A site built from short helical stretches, loops and a chain terminus poses a mixed chemical problem: a binder must cover nonpolar side chains while accommodating the polar groups between them. Here the site belonged to a *Vibrio* CdiI immunity protein domain-containing protein, and the binder was a nanobody. All structures and binding outcomes were a prediction model's plausible estimates, and none was measured.

Target sequence: MILNFNCIRYFISGYFHQDWDIYGSTDKDVIAYFVNKEPLDQVNTLISELENLLELDMDNETADIILKESGCGYYFQADGLNAMDWFSRIEGLLKTERTRRSV

Starting nanobody: QVQLVESGGGLVQAGGSLRLSCAASGRTVSELNMGWFRQAQGKEREFVATILGIVGSGYYTNSVKGRFTISRDDATNTVYLQMNSLKPEDTAIYYCAAVPAFDDDYYSPGNSIQYWGQGTQVTVSS

Predicted complex (target, then binder):
């Protein structure tokens, strides 16, 4: 459903809070940890929500608000990314890690 | 526990305007991501517009951009769809839908409860 972002909020607040680096050294490592720790249904739902969010084509200011309201403590700007770039990167990393988990 | 009641549908001439209302109960509209979907006879239900509870920003399908405006009134707990420059192609049953923007159990994955209104008919005559 294009309206639902509950899994995005769970993912950001649980894995990308101010102490995110307890899960890994990079966002890629944290995402790998998430995909291997959580049920596959959770991973699939998160990917679906990200696809819906990206389809809305929202501006970066709105995306920043969503991340702040989800408790984001990861500074993706240090990687040269804006918020929508980072959402797109997260989706790609999740899909890659999901494929590795299924093998 | 969210109930949605649509109103404002009817018959209008092409080029005319209508305003649909969706009165919500059980939760405040700022706690919901709400939207409008429509289903024309013989077609699949399609997304029209959404308003996100967190930011209050509206997003639209391409065929209605510039003609439709989604808004909300926190005082009356109601979401509106202002439909201007109506075309016969806009004829459909319009459904209000909602999901929690912030569920108290949002740390419990898999809870995707969706709430739907009964629908309101919009007919645009040529």
């Amino acid at each position: 459903m294009i309206l639902n972002f509950n899994c995005i909020r769970y993912f950001i607040s649980g894995y990308f809070h101010q102490d995110w680096d307890i899960y890994g050294s990079t966002d890629k490592d944290v995402i790998a940890y998430f995909v291997n720790k959580e049920p596959l249904d959770q991973v699939n739902t998160l990917i679906s929500e990200l696809e819906n969010l990206l389809e809305l084509d929202m501006d970066n200011e709105t995306a920043d608000i969503i991340l702040k309201e989800s408790g984001c403590g990861y500074y993706f700007q240090a990687d040269g990314l804006n918020a929508m770039d980072w959402f797109s990167r997260i989706e790609g990393l999740l899909k890659t890690e999901r494929t590795r988990r299924s093998v | 526990q969210v109930q949605l009641v649509e109103s404002g549908g009817g018959l209008v001439q092409a080029g005319g305007s209508l305003r649909l209302s969706c009165a919500a109960s059980g939760r405040t509209v700022s706690e919901l991501n709400m939207g409008w979907f429509r289903q024309a006879q013989g077609k699949e239900r399609e997304f029209v517009a959404t308003i996100l509870g967190i930011v209050g920003s509206g997003y639209y399908t391409n065929s209605v951009k510039g003609r439709f405006t989604i808004s909300r009134d926190d005082a009356t707990n109601t979401v509106y769809l202002q439909m201007n420059s109506l075309k016969p192609e806009d004829t459909a049953i319009y459904y209000c839908a909602a999901v929690p923007a912030f569920d108290d159990d949002y740390y419990s994955p898999g809870n995707s409860i969706q709430y739907w209104g009964q629908g309101t008919q919009v007919t645009v005559s040529s």

Numbering runs sequentially along each chain, without an antibody scheme. Substitutions were made in the reference, meaning the best nanobody so far.

## Design 1

With p.Ala101Leu + p.Gln114Met in CDR3, the nanobody outperformed the start in silico and became the reference. Met114 kept glutamine's contact with target Met1 and added Leu3, plausibly suiting this nonpolar terminus. Position 101 still only grazed target Asn6, but the flanking binder backbone gained hydrogen bonds to it. Some contacts elsewhere lapsed, and neither substitution was tested alone.

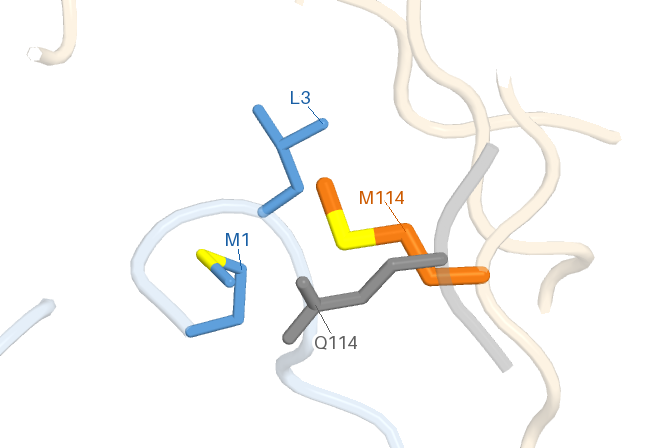
p.Gln114Met beside target Met1 and Leu3, with the old side chain gray, the new orange and target residues blue. Throughout, dashed lines are the polar contacts of just the one model drawn; the text counts only contacts that most of the models share.

## Design 2

The combination p.Gly58Ala + p.Val99Glu + p.Phe102Tyr + p.Met114Ala underperformed the reference in silico. Ala114 gave up target Met1 and Leu3, while Tyr102 retained only packing against target Arg9. These losses may have outweighed a new hydrogen bond from Glu99 to the target's Asn4 backbone. CDR2 position 58 remained unengaged.

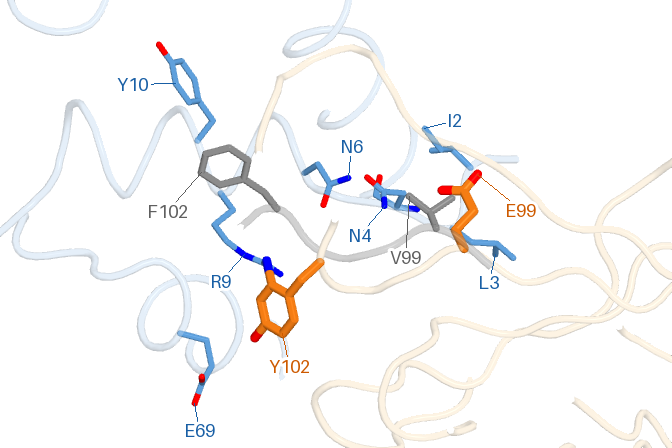
p.Val99Glu + p.Phe102Tyr near target Leu3, Asn4, Asn6 and Arg9.

## Design 3

Introducing p.Tyr59Arg + p.Asp104Ser gave a design that greatly underperformed in silico. In CDR2, Tyr59 had rested against target Leu56 and Met58, a nonpolar patch probably ill suited to arginine, whereas binder Asp104 had scarcely reached target Ser13. The new complex could not be modelled reliably.

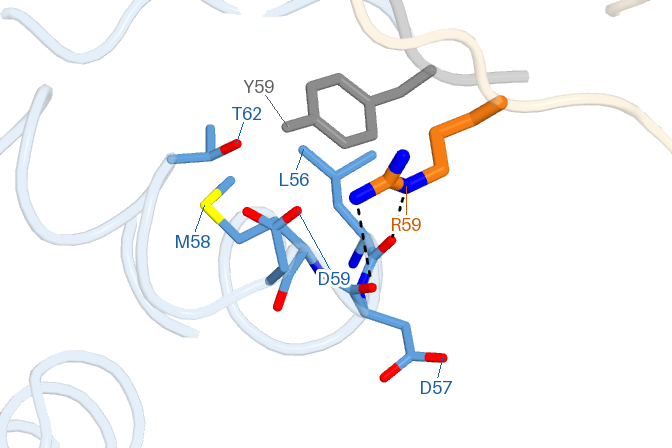
p.Tyr59Arg beside target Leu56, Met58 and Thr62.

## Design 4

The pair p.Asn33Arg + p.Thr50Val underperformed by a wide margin in silico. Asn33 in CDR1 and Thr50 in CDR2 had both touched target Leu3, with Asn33 hydrogen-bonding to its backbone. No dependable placement emerged, perhaps because arginine was too long to reproduce that bond.

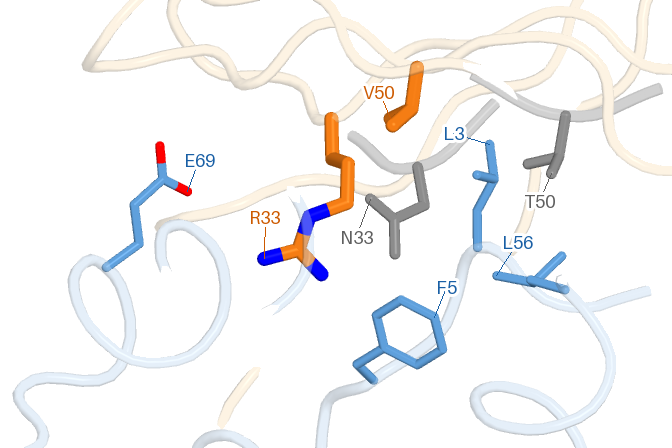
p.Asn33Arg + p.Thr50Val around target Leu3 and Phe5.

## Design 5

Carrying p.Val99Tyr + p.Phe102Gly, the nanobody markedly underperformed in silico. Tyr99 kept target Leu3 and Asn4 and added a hydrogen bond to the latter. Gly102, however, lost packing against target Asn6, Arg9 and Tyr10, along with its backbone hydrogen bonds. Glycine may have both uncovered this surface and loosened CDR3.

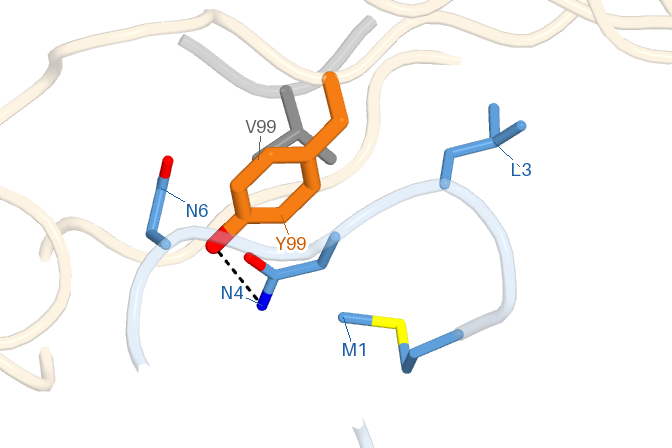
p.Val99Tyr next to target Leu3 and Asn4.

## Design 6

The substitutions p.Tyr59Asp + p.Leu101Ala severely underperformed the reference in silico, and the binding geometry was uncertain. Short, charged aspartate would be expected to cover target Leu56 and Met58 poorly, although reverting binder position 101 may also have contributed.

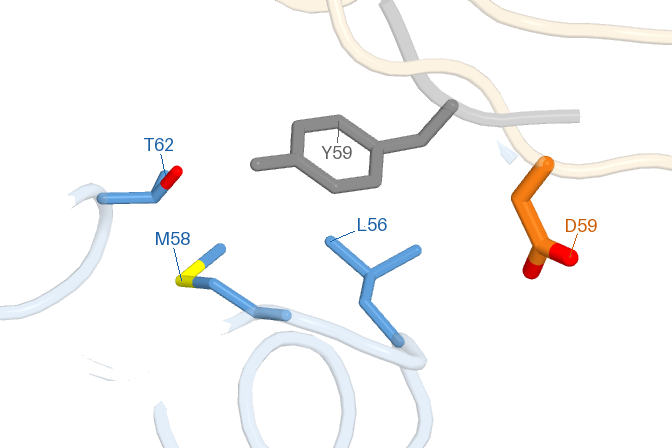
p.Tyr59Asp facing target Leu56, Met58 and Thr62.

## Design 7

In CDR3, p.Tyr107Lys + p.Ser112Arg underperformed in silico. Lys107 preserved contact with target Tyr10. Arg112 exchanged serine's hydrogen bond to target Asn6 for one to Asn4, reached Thr45 and formed a salt bridge with Glu49. The loop's backbone bonds to Asn6 disappeared, suggesting that the new pairings did not repay their loss.

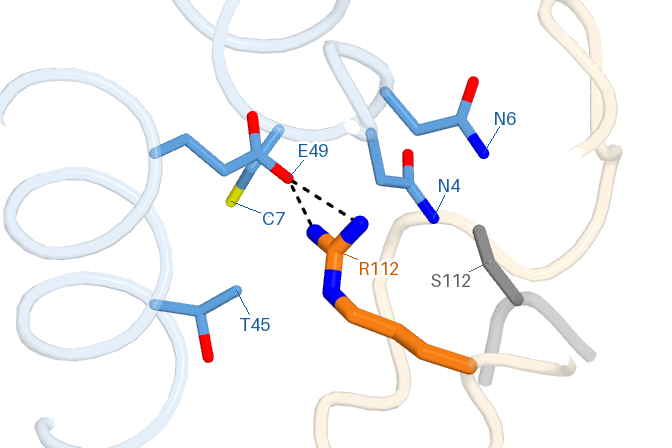
p.Ser112Arg among target Asn4, Asn6, Thr45 and Glu49.

## Design 8

Combining p.Val99Glu + p.Leu101Ala produced a design that heavily underperformed in silico. It had no trustworthy orientation on the target. Val99 had lain against target Leu3 and Asn4, where burying a carboxylate could be costly, but its effect was not isolated.

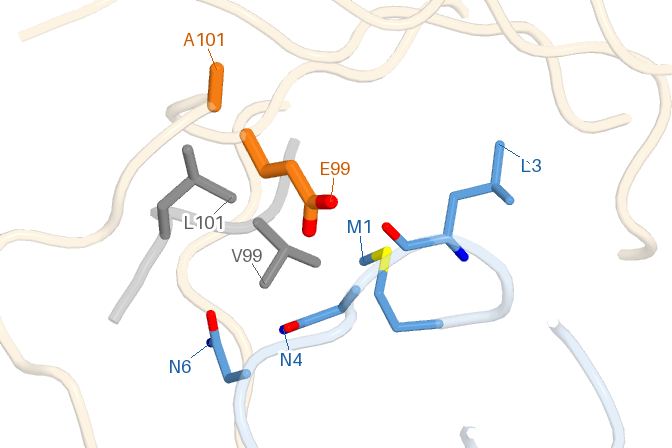
p.Val99Glu + p.Leu101Ala near target Leu3, Asn4 and Asn6.

## Design 9

The p.Tyr59Gln + p.Pro100Arg design greatly underperformed in silico and could not be placed with confidence. It lacked both the ring that had covered target Leu56 and Met58 and the proline whose backbone had bonded to target Asn6. Reduced packing or a more flexible CDR3 could have been responsible.

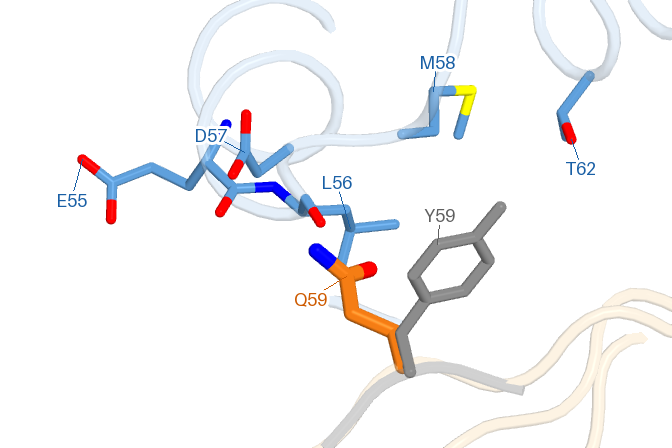
p.Tyr59Gln laid onto the earlier design's pose, beside target Leu56 and Met58.

## Design 10

With p.Val55Phe + p.Asp104Leu, the nanobody underperformed the reference in silico. In CDR2, Phe55 kept target Ile65 but traded Thr62 for Glu69. Leu104 settled against target Ser13, while binder Pro109 lost target Cys7. Other contacts were gained, so the interface did not clearly explain the decline.

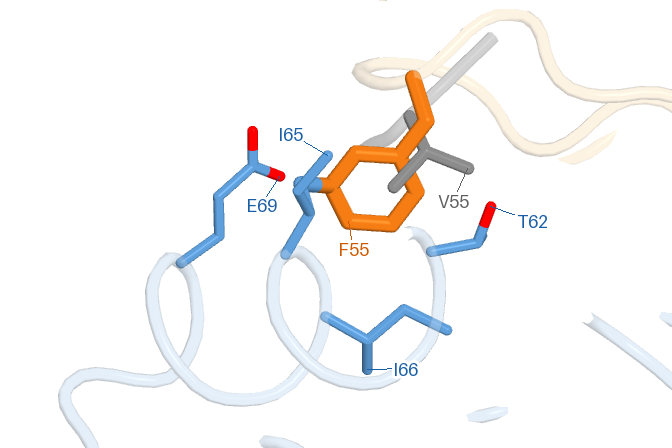
p.Val55Phe alongside target Thr62, Ile65, Ile66 and Glu69.

## Design 11

The CDR3 pair p.Phe102Tyr + p.Gly110Pro outperformed the reference in silico and was carried forward. Tyr102 preserved phenylalanine's contacts. Where Gly110 had made no lasting contact, Pro110 lay against target Asn6, Cys7 and Tyr10, taking over Cys7 from binder Pro109. Proline plausibly added both surface and rigidity, though tyrosine may have contributed.

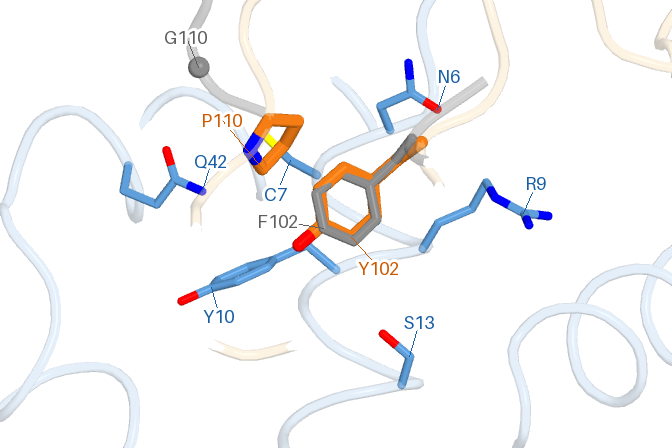
p.Phe102Tyr + p.Gly110Pro near target Asn6, Cys7, Arg9 and Tyr10.

## Design 12

Together, p.Asn33Lys + p.Ala97Glu underperformed sharply in silico, yielding no reliable complex. Asn33 had bonded to the backbone of target Leu3, and Ala97 had just brushed that residue. Long, charged side chains probably fitted poorly so near the leucine.

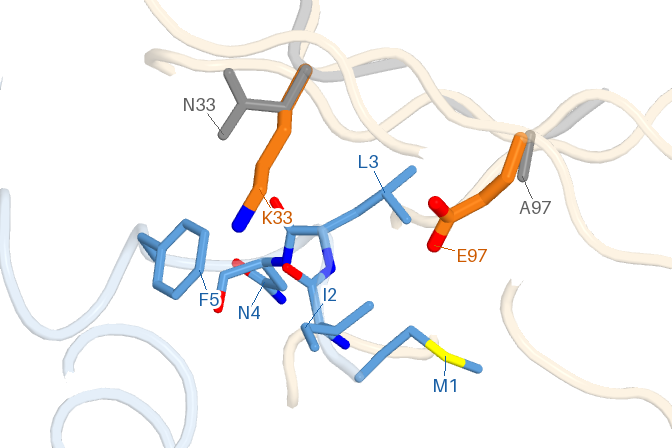
p.Asn33Lys + p.Ala97Glu laid onto the earlier design's pose, near target Met1 through Phe5.

## Design 13

The design bearing p.Leu52Val + p.Ser108Ile underperformed in silico. In CDR2, Val52 touched target Met58 and Thr62 instead of Phe5, and Ile108 lost serine's marginal contact with target Tyr10. Binder Tyr102 also lost its backbone bond to target Arg9. Leucine's longer reach toward Phe5 may have mattered.

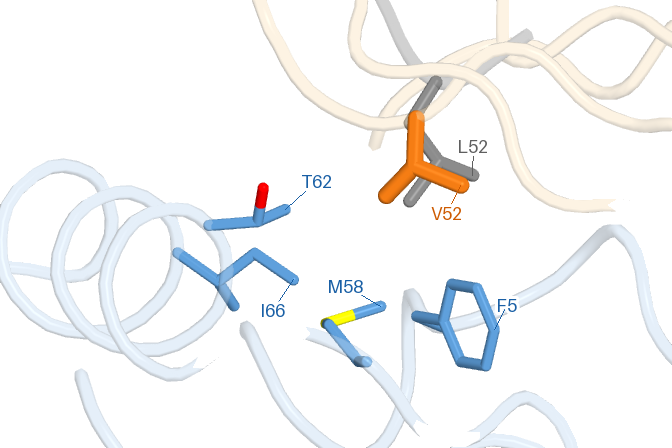
p.Leu52Val among target Phe5, Met58, Thr62 and Ile66.

## Design 14

After p.Ile54Asp + p.Val99Tyr, the nanobody underperformed by a large margin in silico, and its placement was unresolved. Ile54 in CDR2 had contacted target Glu69, which aspartate might repel, while tyrosine added bulk beside target Leu3 and Asn4.

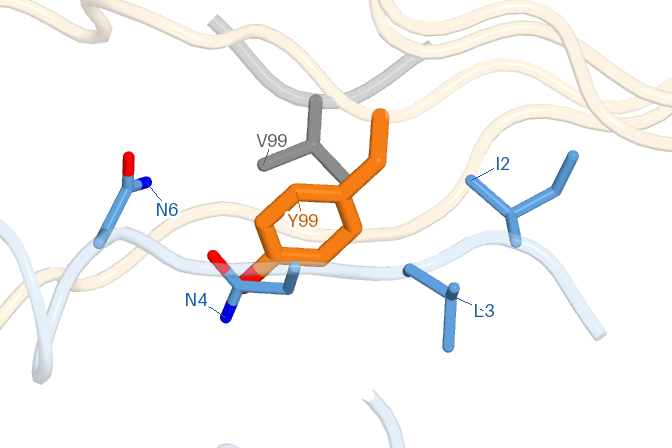
p.Val99Tyr beside target Ile2, Leu3, Asn4 and Asn6.

## Design 15

The substitutions p.Asp104Met + p.Tyr106Gln outperformed the reference in silico, and both were adopted. Unlike aspartate, Met104 packed against target Arg9, Ser13 and Ser70. Position 106 had no stable contact before or after. Elsewhere, binder Tyr59 gained target Asp57 and binder Leu101 lost Arg9. These contacts could not establish which substitution helped.

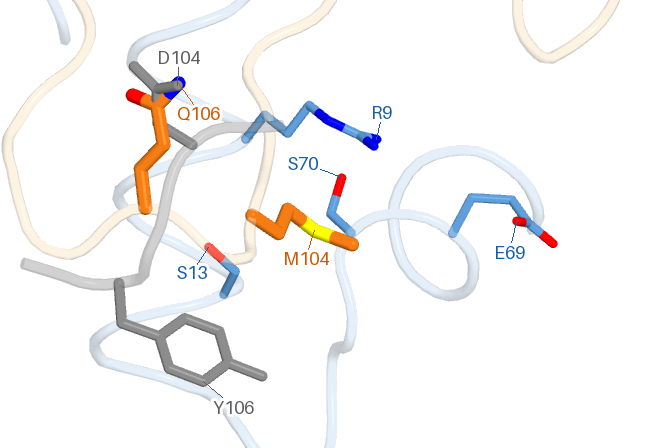
p.Asp104Met + p.Tyr106Gln near target Arg9, Ser13 and Ser70, with the old binder laid onto the new pose.

## Design 16

With p.Gly53Ala + p.Met104Asp, the design roughly matched the reference in silico and was not adopted. CDR2 position 53 stayed unengaged, and Asp104 only skimmed target Ser13. Methionine's extra packing thus appeared dispensable, unless alanine compensated indirectly.

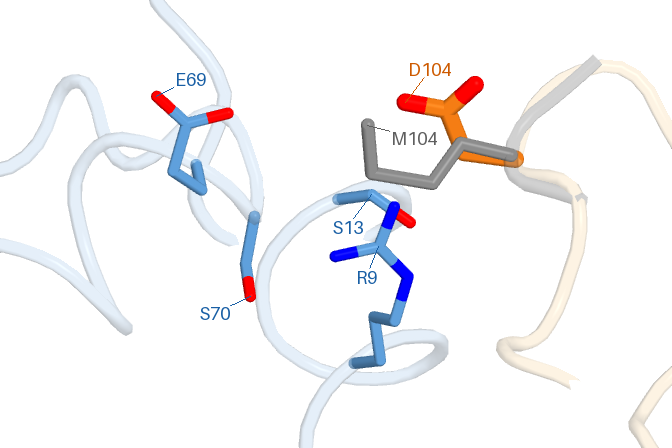
p.Met104Asp beside target Arg9, Ser13 and Ser70.

## Design 17

The set p.Gly53Ala + p.Val55Ala + p.Tyr102Ile + p.Met104Asp outperformed the reference in silico and replaced it. Ile102 kept tyrosine's packing and backbone bonds, so these needed no aromatic ring. Ala55 and Asp104 made only glancing contacts and Ala53 no steady one, but binder Ile54 gained target Ile65 and Ile66. The altered neighbors may have let it settle against that helix.

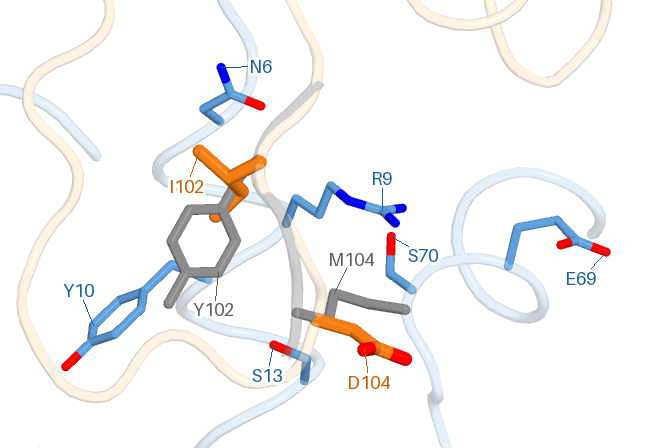
p.Tyr102Ile + p.Met104Asp near target Asn6, Arg9, Tyr10 and Ser13.

## The resulting interface

Design 17 was the best overall and far outperformed the start in silico, with a confidently predicted interface. It carried p.Gly53Ala + p.Val55Ala + p.Ala101Leu + p.Phe102Ile + p.Tyr106Gln + p.Gly110Pro + p.Gln114Met.

Final nanobody: QVQLVESGGGLVQAGGSLRLSCAASGRTVSELNMGWFRQAQGKEREFVATILAIAGSGYYTNSVKGRFTISRDDATNTVYLQMNSLKPEDTAIYYCAAVPLIDDDQYSPPNSIMYWGQGTQVTVSS

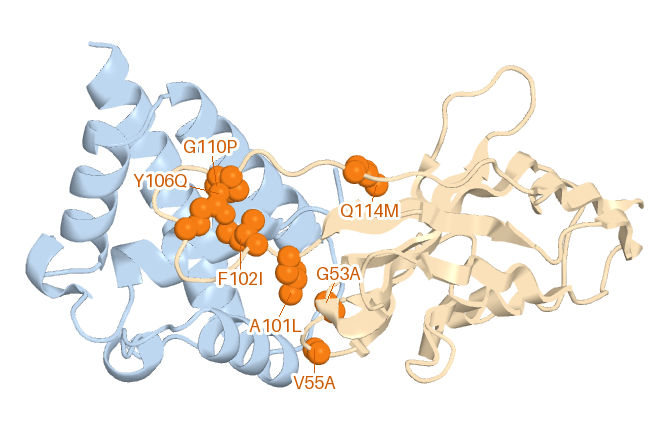
The final complex, with the target pale blue, the binder pale orange and side chains differing from the start as orange spheres.

The predictions favored largely nonpolar cover for target Met1, Ile2 and Leu3, supplied by binder Thr50, Val99, Met114 and framework Phe37, Phe47 and Trp116, with Asn33 bonding to the target backbone. In CDR2, they favored Leu52 against target Phe5, Ile54 against Ile65, Ile66 and Glu69, and aromatic Tyr59 across Leu56 to Met58. The target helix spanning Asn6 to Tyr10 was best served by a bulky hydrophobic residue at binder position 102, proline at 110, and backbone hydrogen bonds from 100 and 102.

Although substitutions were never tested singly, the predictions argued against charge at binder positions 33, 54, 59, 97 and 99, tyrosine at 99, very small residues at 102 or 114, and new polar contacts gained at the expense of backbone bonds to target Asn6.